# An antibody Fv against a bacterial heavy-metal-associated domain

The target, a bacterial heavy-metal-associated domain-containing protein: MDTTILVVEQLRDRPTADRLRRLLDGEPGVAGVVALEERGEIYVKHNPARTPYTRLLARLEGEGFRARVKL

The starting antibody: VH: EVQLVESGGGLVKPGGSLKLSCAASGFTFSDYDMSWVRQSPEKRLEWVAEVYSDGSRKYYPDTLTGRFTISRDNAKNTLYLEMTSLRSEDTAMYYCASTQTKHYYWGQGTLVTVSA VL: DIVMTQSPSSLAVSVGEKVTMSCRSSQSLSNSELFKAMIAWFQQKPGQSPKMLIYWLSKRASGVPDRFTGSGSGTDFTLTISSVQAEDLAVYYCKQGYKTPTFGGGTKLEIK

This is the structural model for those sequences.
């Protein structure tokens, strides 16, 4: 299991945080999601062999979000 | 080799202002979120500010909001901290830091002393 | 803000001894595994700036010897040095990275 921090430009309010949490919770291999609208950040616990962080980014981009991994 | 070199510290009277600089090299500065962290004479560490890699978001503790401003110039590989209305409790070593999950690099610090 | 409380504030040991120091957070998250991933430890040797030792609770930073081990659960976290060396003379700080990052007050390790 890895923890990945995603920075999402549009994450600025609670409704968006809730939507992003539900979206990423739905991905296979995701074990936990915490979305912080105060920081524009999402913490994701995931199995990288099943759902690598590049798949998480692609899922967000497919929903119209601009996202990056926090290094 | 990663290097972060702070400058601009010094002795200032209460109510004064200073602007700190941090020159970065050895990594792609524009890929990294950057922070300022200070260390009091009592050796307590306190996060002071963070700015995202593209400058789009800036964060401060509530106690420092309105007095301190973080900024960056990615073309010059330089991070800044502008401090105003300085108080004696702002006396500290100010460190520049790159915010990475696996690598958290610190500069050598620049000393700010606020004293009458 | 989450307060990080470190203990002991200082200790002195001989080279080769095992050292355990603790860090306790004032709160956690409902998903405790995510909060653990926000725990880091820093070492500051005399006259130097801090340097990262441990990230994600238990992962050693590049170049950090395997005698340093991070662990914990809930709100209780530990740094262990399995066999202390003379160069380990330092102050050790824990840090949590949830929302507003906060540091513990430090544990000063002295070598007899």
């Amino acid at each position: 299991m890895d923890t990945t921090i995603l920075v999402v430009e549009q994450l600025r309010d609670r409704p968006t945080a809730d939507r992003l949490r539900r979206l990423l919770d739905g991905e296979p291999g995701v074990a936990g999601v915490v979305a912080l609208e105060e920081r524009g950040e999402i913490y994701v616990k995931h199995n990288p062999a099943r759902t690598p962080y590049t798949r998480l980014l692609a899922r967000l981009e497919g929903e119209g979000f601009r996202a990056r991994v926090k290094l | 080799e990663v290097q972060l070199v702070e400058s601009g510290g010094g002795l200032v009277k209460p109510g004064g202002s200073l602007k700190l600089s941090c020159a970065a090299s050895g990594f792609t500065f524009s890929d990294y979120d950057m922070s300022w962290v200070r260390q009091s004479p009592e050796k307590r560490l306190e996060w002071v500010a963070e700015v995202y890699s593209d400058g789009s978001r800036k964060y401060y503790p509530d106690t420092l909001t309105g007095r301190f401003t973080i900024s960056r110039d990615n073309a010059k590989n330089t991070l800044y901290l502008e401090m105003t209305s300085l108080r004696s409790e702002d006396t500290a070593m100010y460190y520049c830091a790159s915010t990475q999950t696996k690598h958290y690099y610190w500069g050598q610090g620049t000393l700010v002393t606020v004293s009458a | 803000d989450i307060v990080m409380t470190q203990s002991p504030s200082s200790l002195a040991v001989s080279v080769g001894e095992k050292v355990t120091m603790s860090c306790r957070s004032s709160q956690s998250l409902s998903n405790s595994e995510l909060f653990k991933a926000m725990i880091a430890w820093f070492q500051q040797k005399p006259g130097q700036s801090p340097k990262m030792l441990i990230y994600w609770l238990s992962k050693r930073a590049s170049g950090v010897p395997d005698r340093f081990t991070g662990s914990g659960s809930g709100t209780d976290f530990t740094l262990t040095i399995s066999s202390v060396q003379a160069e380990d003379l330092a102050v050790y700080y824990c840090k949590q990275g949830y929302k507003t990052p906060t540091f513990g007050g430090g544990t000063k390790l002295e070598i007899k």

The site consists mostly of strands and loops. Initially, VH reaches target residues around Glu9, Arg39 and the C-terminal Leu71, while VL covers Thr3, Val34 and Tyr43. Antibody residues are labelled VH or VL, unlabelled residues are the target's, and numbering is sequential along each chain.

However plausible, the structures and binding effects here are computed predictions, not measurements. Each step mutates the parent sequence, the best design so far, and is compared with it.

## The Arg12 loop

Q: VH Arg57, in CDR-H2, lies against Arg12 and hydrogen-bonds to the backbone of Val8, Glu9 and Leu11. What does R57W do?

A: Predicted binding is greatly reduced, and the mutation is dropped. No reliable pose emerges. Tryptophan probably cannot replace arginine's spread of hydrogen-bond donors.

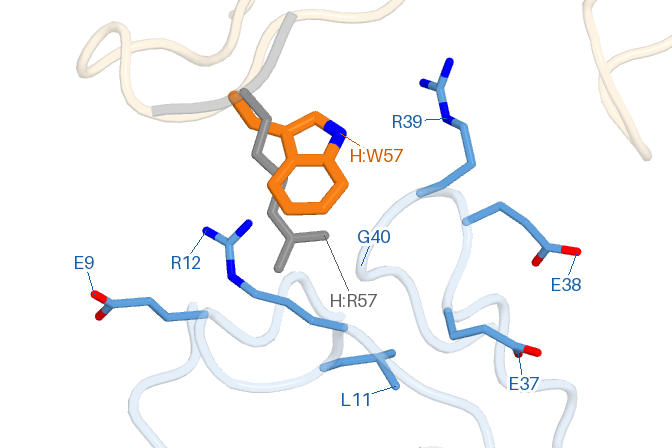
VH R57W overlaid on the parent's pose near Glu9, Leu11, Arg12 and Arg39, with the old side chain gray, the new orange and target residues blue. Only one of the repeated predictions is pictured each time, with dashes for its possible hydrogen bonds; the text follows the consensus of the predictions, so the two can differ.

## Around Tyr43 and Arg68

Q: VL Met38, in CDR-L1, rests against Tyr43. How does M38E fare?

A: Predicted binding is improved, making this the parent sequence. VL Glu38 hydrogen-bonds to Tyr43, although VH loses its salt bridges to Lys70. A polar partner may suit the tyrosine's hydroxyl.

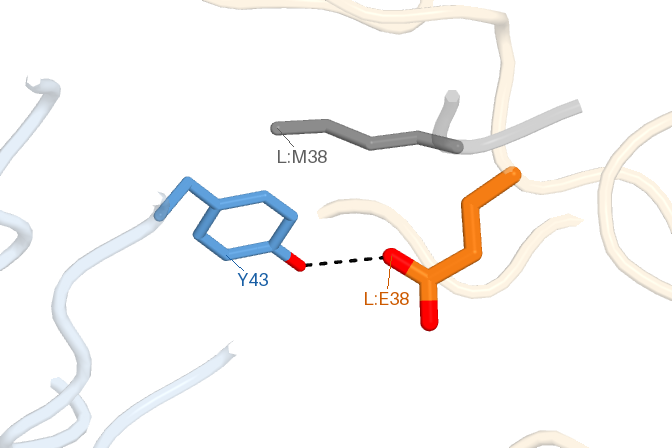
VL M38E beside Tyr43.

Q: VH Thr101, in CDR-H3, shares a backbone hydrogen bond with Leu71, and VL Glu38 bonds to Tyr43. What follows from VH T101N/VL E38R?

A: The model finds this pair more likely to bind, and both mutations are kept. VH Asn101 has no lasting contact. VL Arg38 lies along Ile5 and Tyr43 and hydrogen-bonds to Leu71's backbone, despite nearby Lys70. That reach may help, but this step cannot separate the mutations.

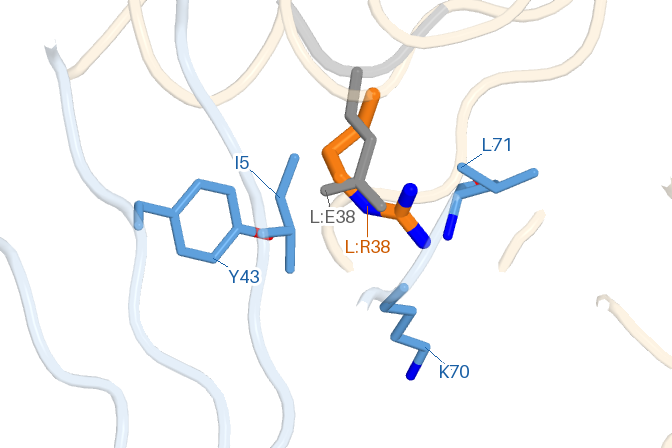
VL E38R with Ile5, Tyr43, Lys70 and Leu71, the old binder overlaid on the new pose.

Q: VH Ser53, in CDR-H2, hydrogen-bonds to Glu9 and Arg68. What about S53D?

A: Predicted binding is reduced, so serine stays. The aspartate forms a salt bridge with Arg68 but lacks the Glu9 bond. A hydroxyl probably serves acidic and basic neighbours together better than a carboxylate can.

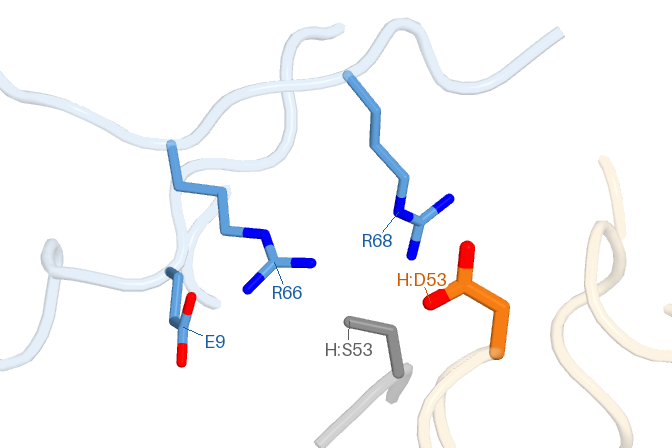
VH S53D with Glu9, Arg66 and Arg68.

Q: VL Arg38 spans Ile5, Tyr43 and Leu71. What happens with R38M, restoring the original residue?

A: This design is much less likely to bind, by the model, and is discarded. Methionine keeps only Tyr43, the pose shifts, and VL Trp56 leaves Ile5. Tested alone here, arginine outperforms methionine, probably by combining a long nonpolar stem with a hydrogen-bonding tip.

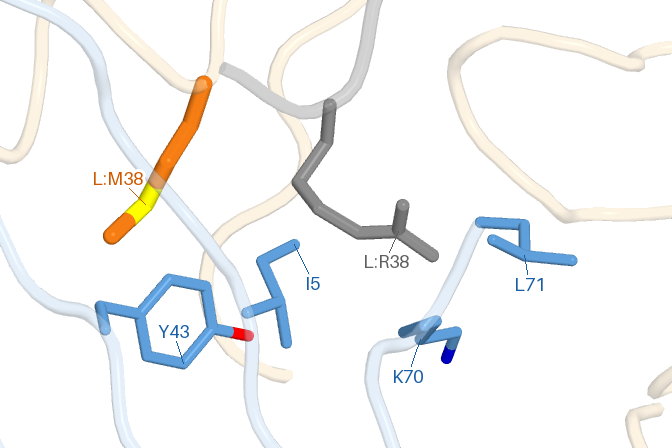
VL R38M with Ile5, Tyr43, Lys70 and Leu71.

Q: VL Ala37, in CDR-L1, touches Thr3, and VL Tyr98, in CDR-L3, meets Tyr43. How does A37F/Y98N compare?

A: The pair reduces predicted binding and is not kept. Neither new residue holds a steady contact. Added bulk at one position or the missing ring at the other could be responsible.

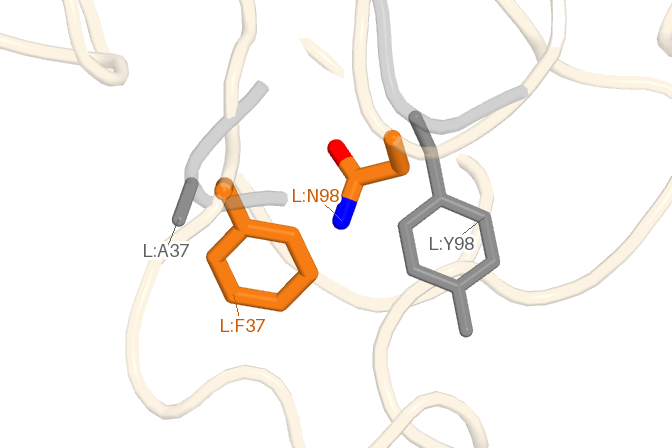
VL A37F/Y98N, the old binder overlaid on the new pose, with no target residue close enough to draw.

## The Tyr53 helix and neighbouring strands

Q: VH Lys102, in CDR-H3, only grazes Tyr53 and Leu71. What is the effect of K102L?

A: Predicted binding is greatly improved, giving a new parent sequence. Leucine settles against Tyr53, whose ring likely prefers a nonpolar neighbour. Elsewhere, VH Ser53 gains a hydrogen bond to Arg66 and VH Asp54 engages Glu9, while VH Glu50 loses its salt bridge to Arg39.

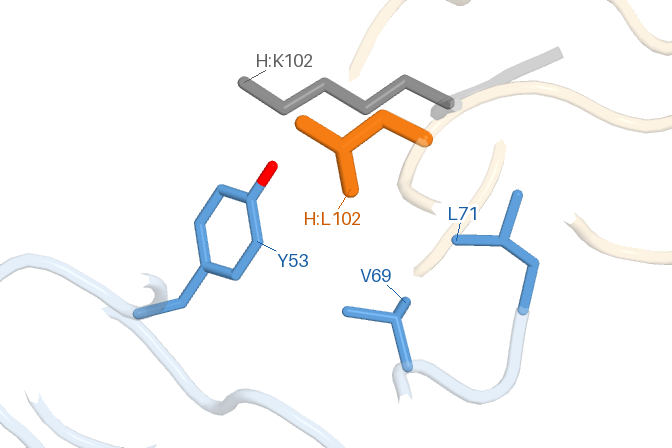
VH K102L with Tyr53, Val69 and Leu71.

Q: VH Tyr59, in CDR-H2, leans on Arg39 and hydrogen-bonds to Glu38's backbone, while VL Leu34, in CDR-L1, contacts Val34 and Tyr43. What does VH Y59D/VL L34I do?

A: Predicted binding is sharply reduced, and the parent sequence stands. Isoleucine retains leucine's partners, but the aspartate makes no stable contact, and VH Tyr52 loses its packing with Arg39 and its bond to Lys70. Removing the tyrosine is the likelier cause, though it is not tested alone.

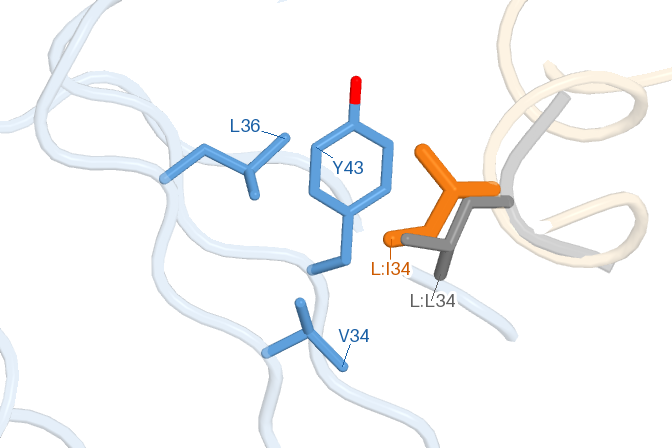
VL L34I with Val34, Leu36 and Tyr43.

Q: VL Arg38 reaches Ile5, Tyr43 and Leu71, and the framework residue VL Tyr55 also touches Leu71. How does R38I/Y55V fare?

A: By the model, it is far less likely to bind, so both mutations are dropped. The pose is too uncertain to assign contacts. These shorter side chains may leave Leu71 unsupported, but their separate effects are unknown.

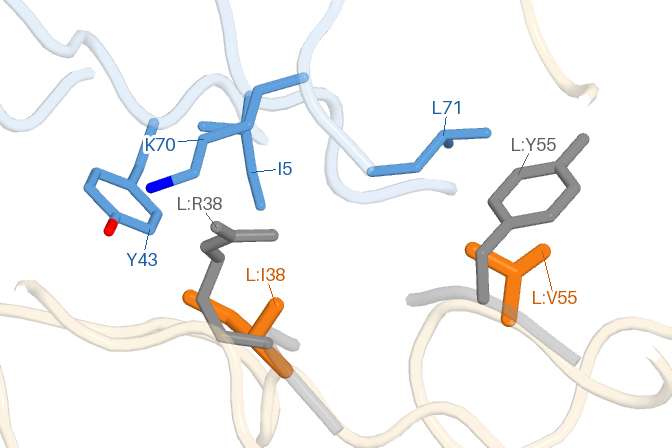
VL R38I/Y55V with Ile5, Tyr43, Lys70 and Leu71.

## From Val7 to Lys70

Q: VH Tyr52, in CDR-H2, nestles against Val7 and Arg39, hydrogen-bonding to Lys70 and Arg39's backbone. VH Asn101 merely brushes Tyr53, Val69 and Leu71. What comes of Y52K/N101P?

A: Predicted binding is greatly reduced, and neither mutation is kept. The lysine retains the backbone bond but loses the packing and brings positive charge near Lys70. Proline just skims Val69, and Arg68 switches from VH Asp33 to VH Asp31. Ring loss and repulsion are plausible causes, though proline could also distort CDR-H3.

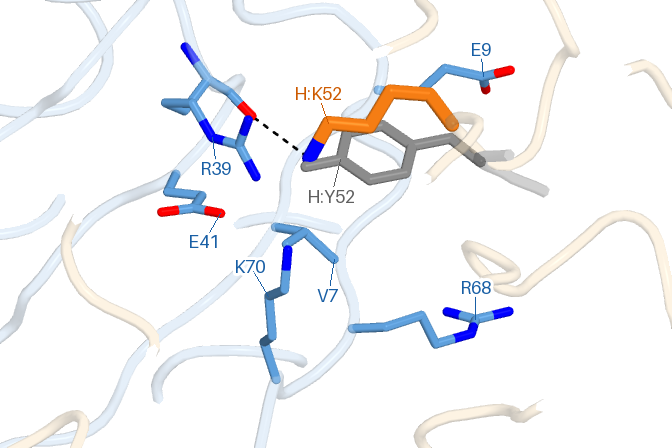
VH Y52K with Val7, Arg39, Glu41 and Lys70.

Q: VH Ser56, in CDR-H2, hydrogen-bonds to Arg12. Does S56Q make a difference?

A: Predicted binding is essentially unchanged, and serine is retained. Glutamine finds no consistent partner, suggesting that the bond contributes little.

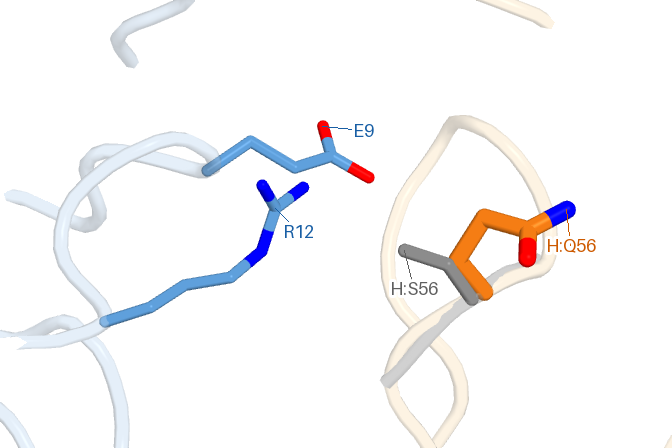
VH S56Q with Glu9 and Arg12.

Q: VH Asp33, in CDR-H1, lies against Arg68 and forms a salt bridge with it, but also sits near the like-charged Glu9. What does D33L do?

A: It leaves predicted binding about the same and is not adopted. Leucine only grazes Lys70. New salt bridges, VH Asp31 to Arg68 and VH Glu50 to Arg39, may compensate.

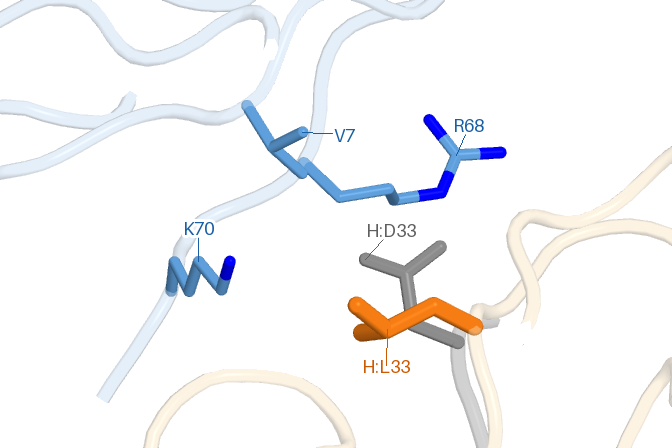
VH D33L with Val7, Arg68 and Lys70.

Q: And D33G, which removes the side chain paired with Arg68 altogether?

A: Again predicted binding is roughly unchanged, so aspartate stays. Glycine scarcely reaches Arg68, and VH Tyr52 meets Glu9 as VH Asp54 leaves it. The salt bridge seems dispensable, perhaps because its benefit is offset by repulsion from Glu9.

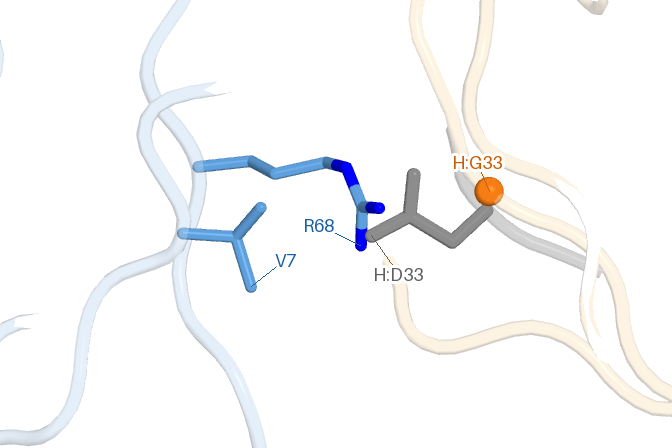
VH D33G with Val7 and Arg68.

Q: What about D33K, which reverses the charge facing Arg68?

A: Predicted binding is strongly reduced, and the mutation is discarded. The lysine sits near Lys70, which loses its hydrogen bond with VH Tyr52. Since leucine and glycine are tolerated, the added positive charge is the likely problem.

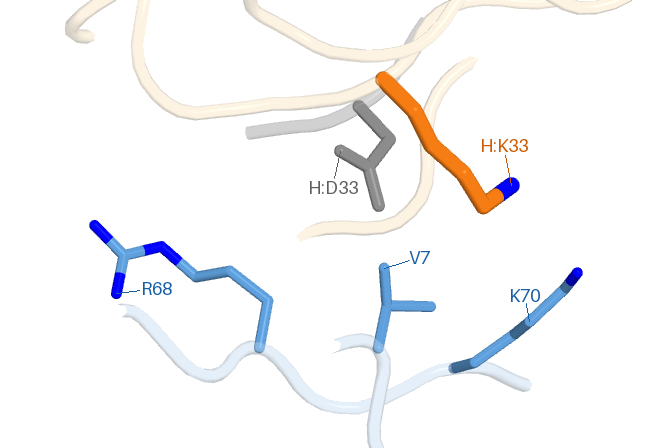
VH D33K with Val7, Arg68 and Lys70.

Q: In this parent sequence, VH Arg57 lies against Arg12 and hydrogen-bonds to the backbone of Leu11, Glu37 and Glu38. How does R57V compare?

A: The model makes it much less likely to bind, and arginine is retained. Valine hardly reaches Arg12, the backbone bonds vanish, and VH Tyr52 and VH Asp54 lose contacts too. As with tryptophan, the missing guanidinium group probably explains the result.

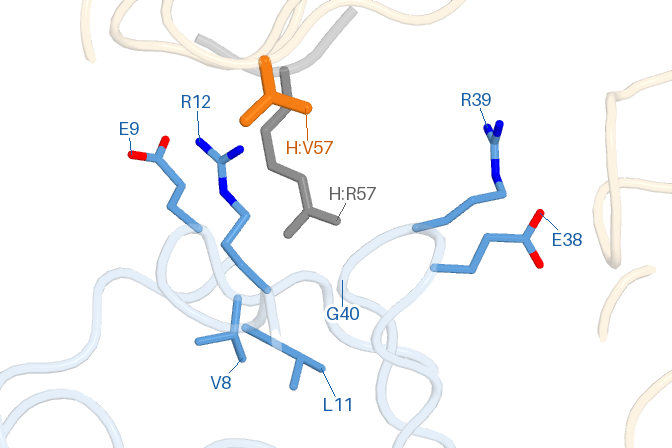
VH R57V with Val8, Glu9, Leu11, Arg12 and Glu38.

## The resulting interface

The best design carries VH T101N/K102L and VL M38R. It has a confidently modelled interface, and its predicted binding is greatly improved over the start.

Its sequence: VH: EVQLVESGGGLVKPGGSLKLSCAASGFTFSDYDMSWVRQSPEKRLEWVAEVYSDGSRKYYPDTLTGRFTISRDNAKNTLYLEMTSLRSEDTAMYYCASTQNLHYYWGQGTLVTVSA VL: DIVMTQSPSSLAVSVGEKVTMSCRSSQSLSNSELFKARIAWFQQKPGQSPKMLIYWLSKRASGVPDRFTGSGSGTDFTLTISSVQAEDLAVYYCKQGYKTPTFGGGTKLEIK

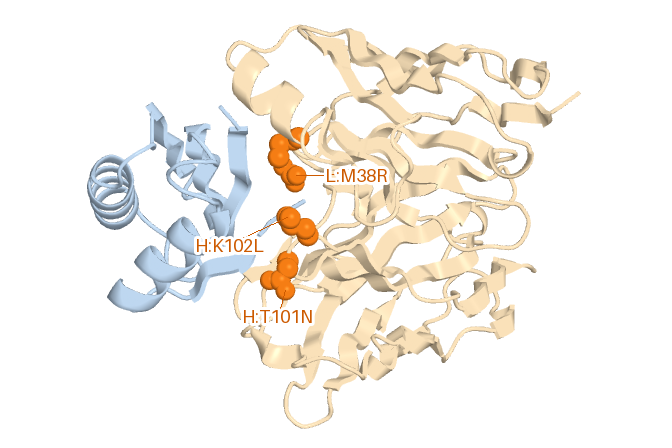
The whole final complex, with the target pale blue, the binder pale orange and side chains that differ from the start as orange spheres.

The predictions favor arginine at VH 57, bonding to the target's loop backbones, arginine at VL 38, linking Ile5, Tyr43 and Leu71, and nonpolar leucine at VH 102 against Tyr53. They prefer neutral serine to aspartate at VH 53, beside Glu9.

They also support keeping the tyrosines at VH 52 and 59 around Arg39, VL 55 at Leu71 and VL 98 at Tyr43, though each is changed only in a pair. VL Trp56 contacts Thr4, Ile5, Val69 and Leu71 but is untested.

VH 33 and 56 tolerate some substitution. The models argue against lysine at VH 33, against hydrophobic replacements for either arginine, and against trading a well-placed hydrogen bond for a salt bridge on charge alone.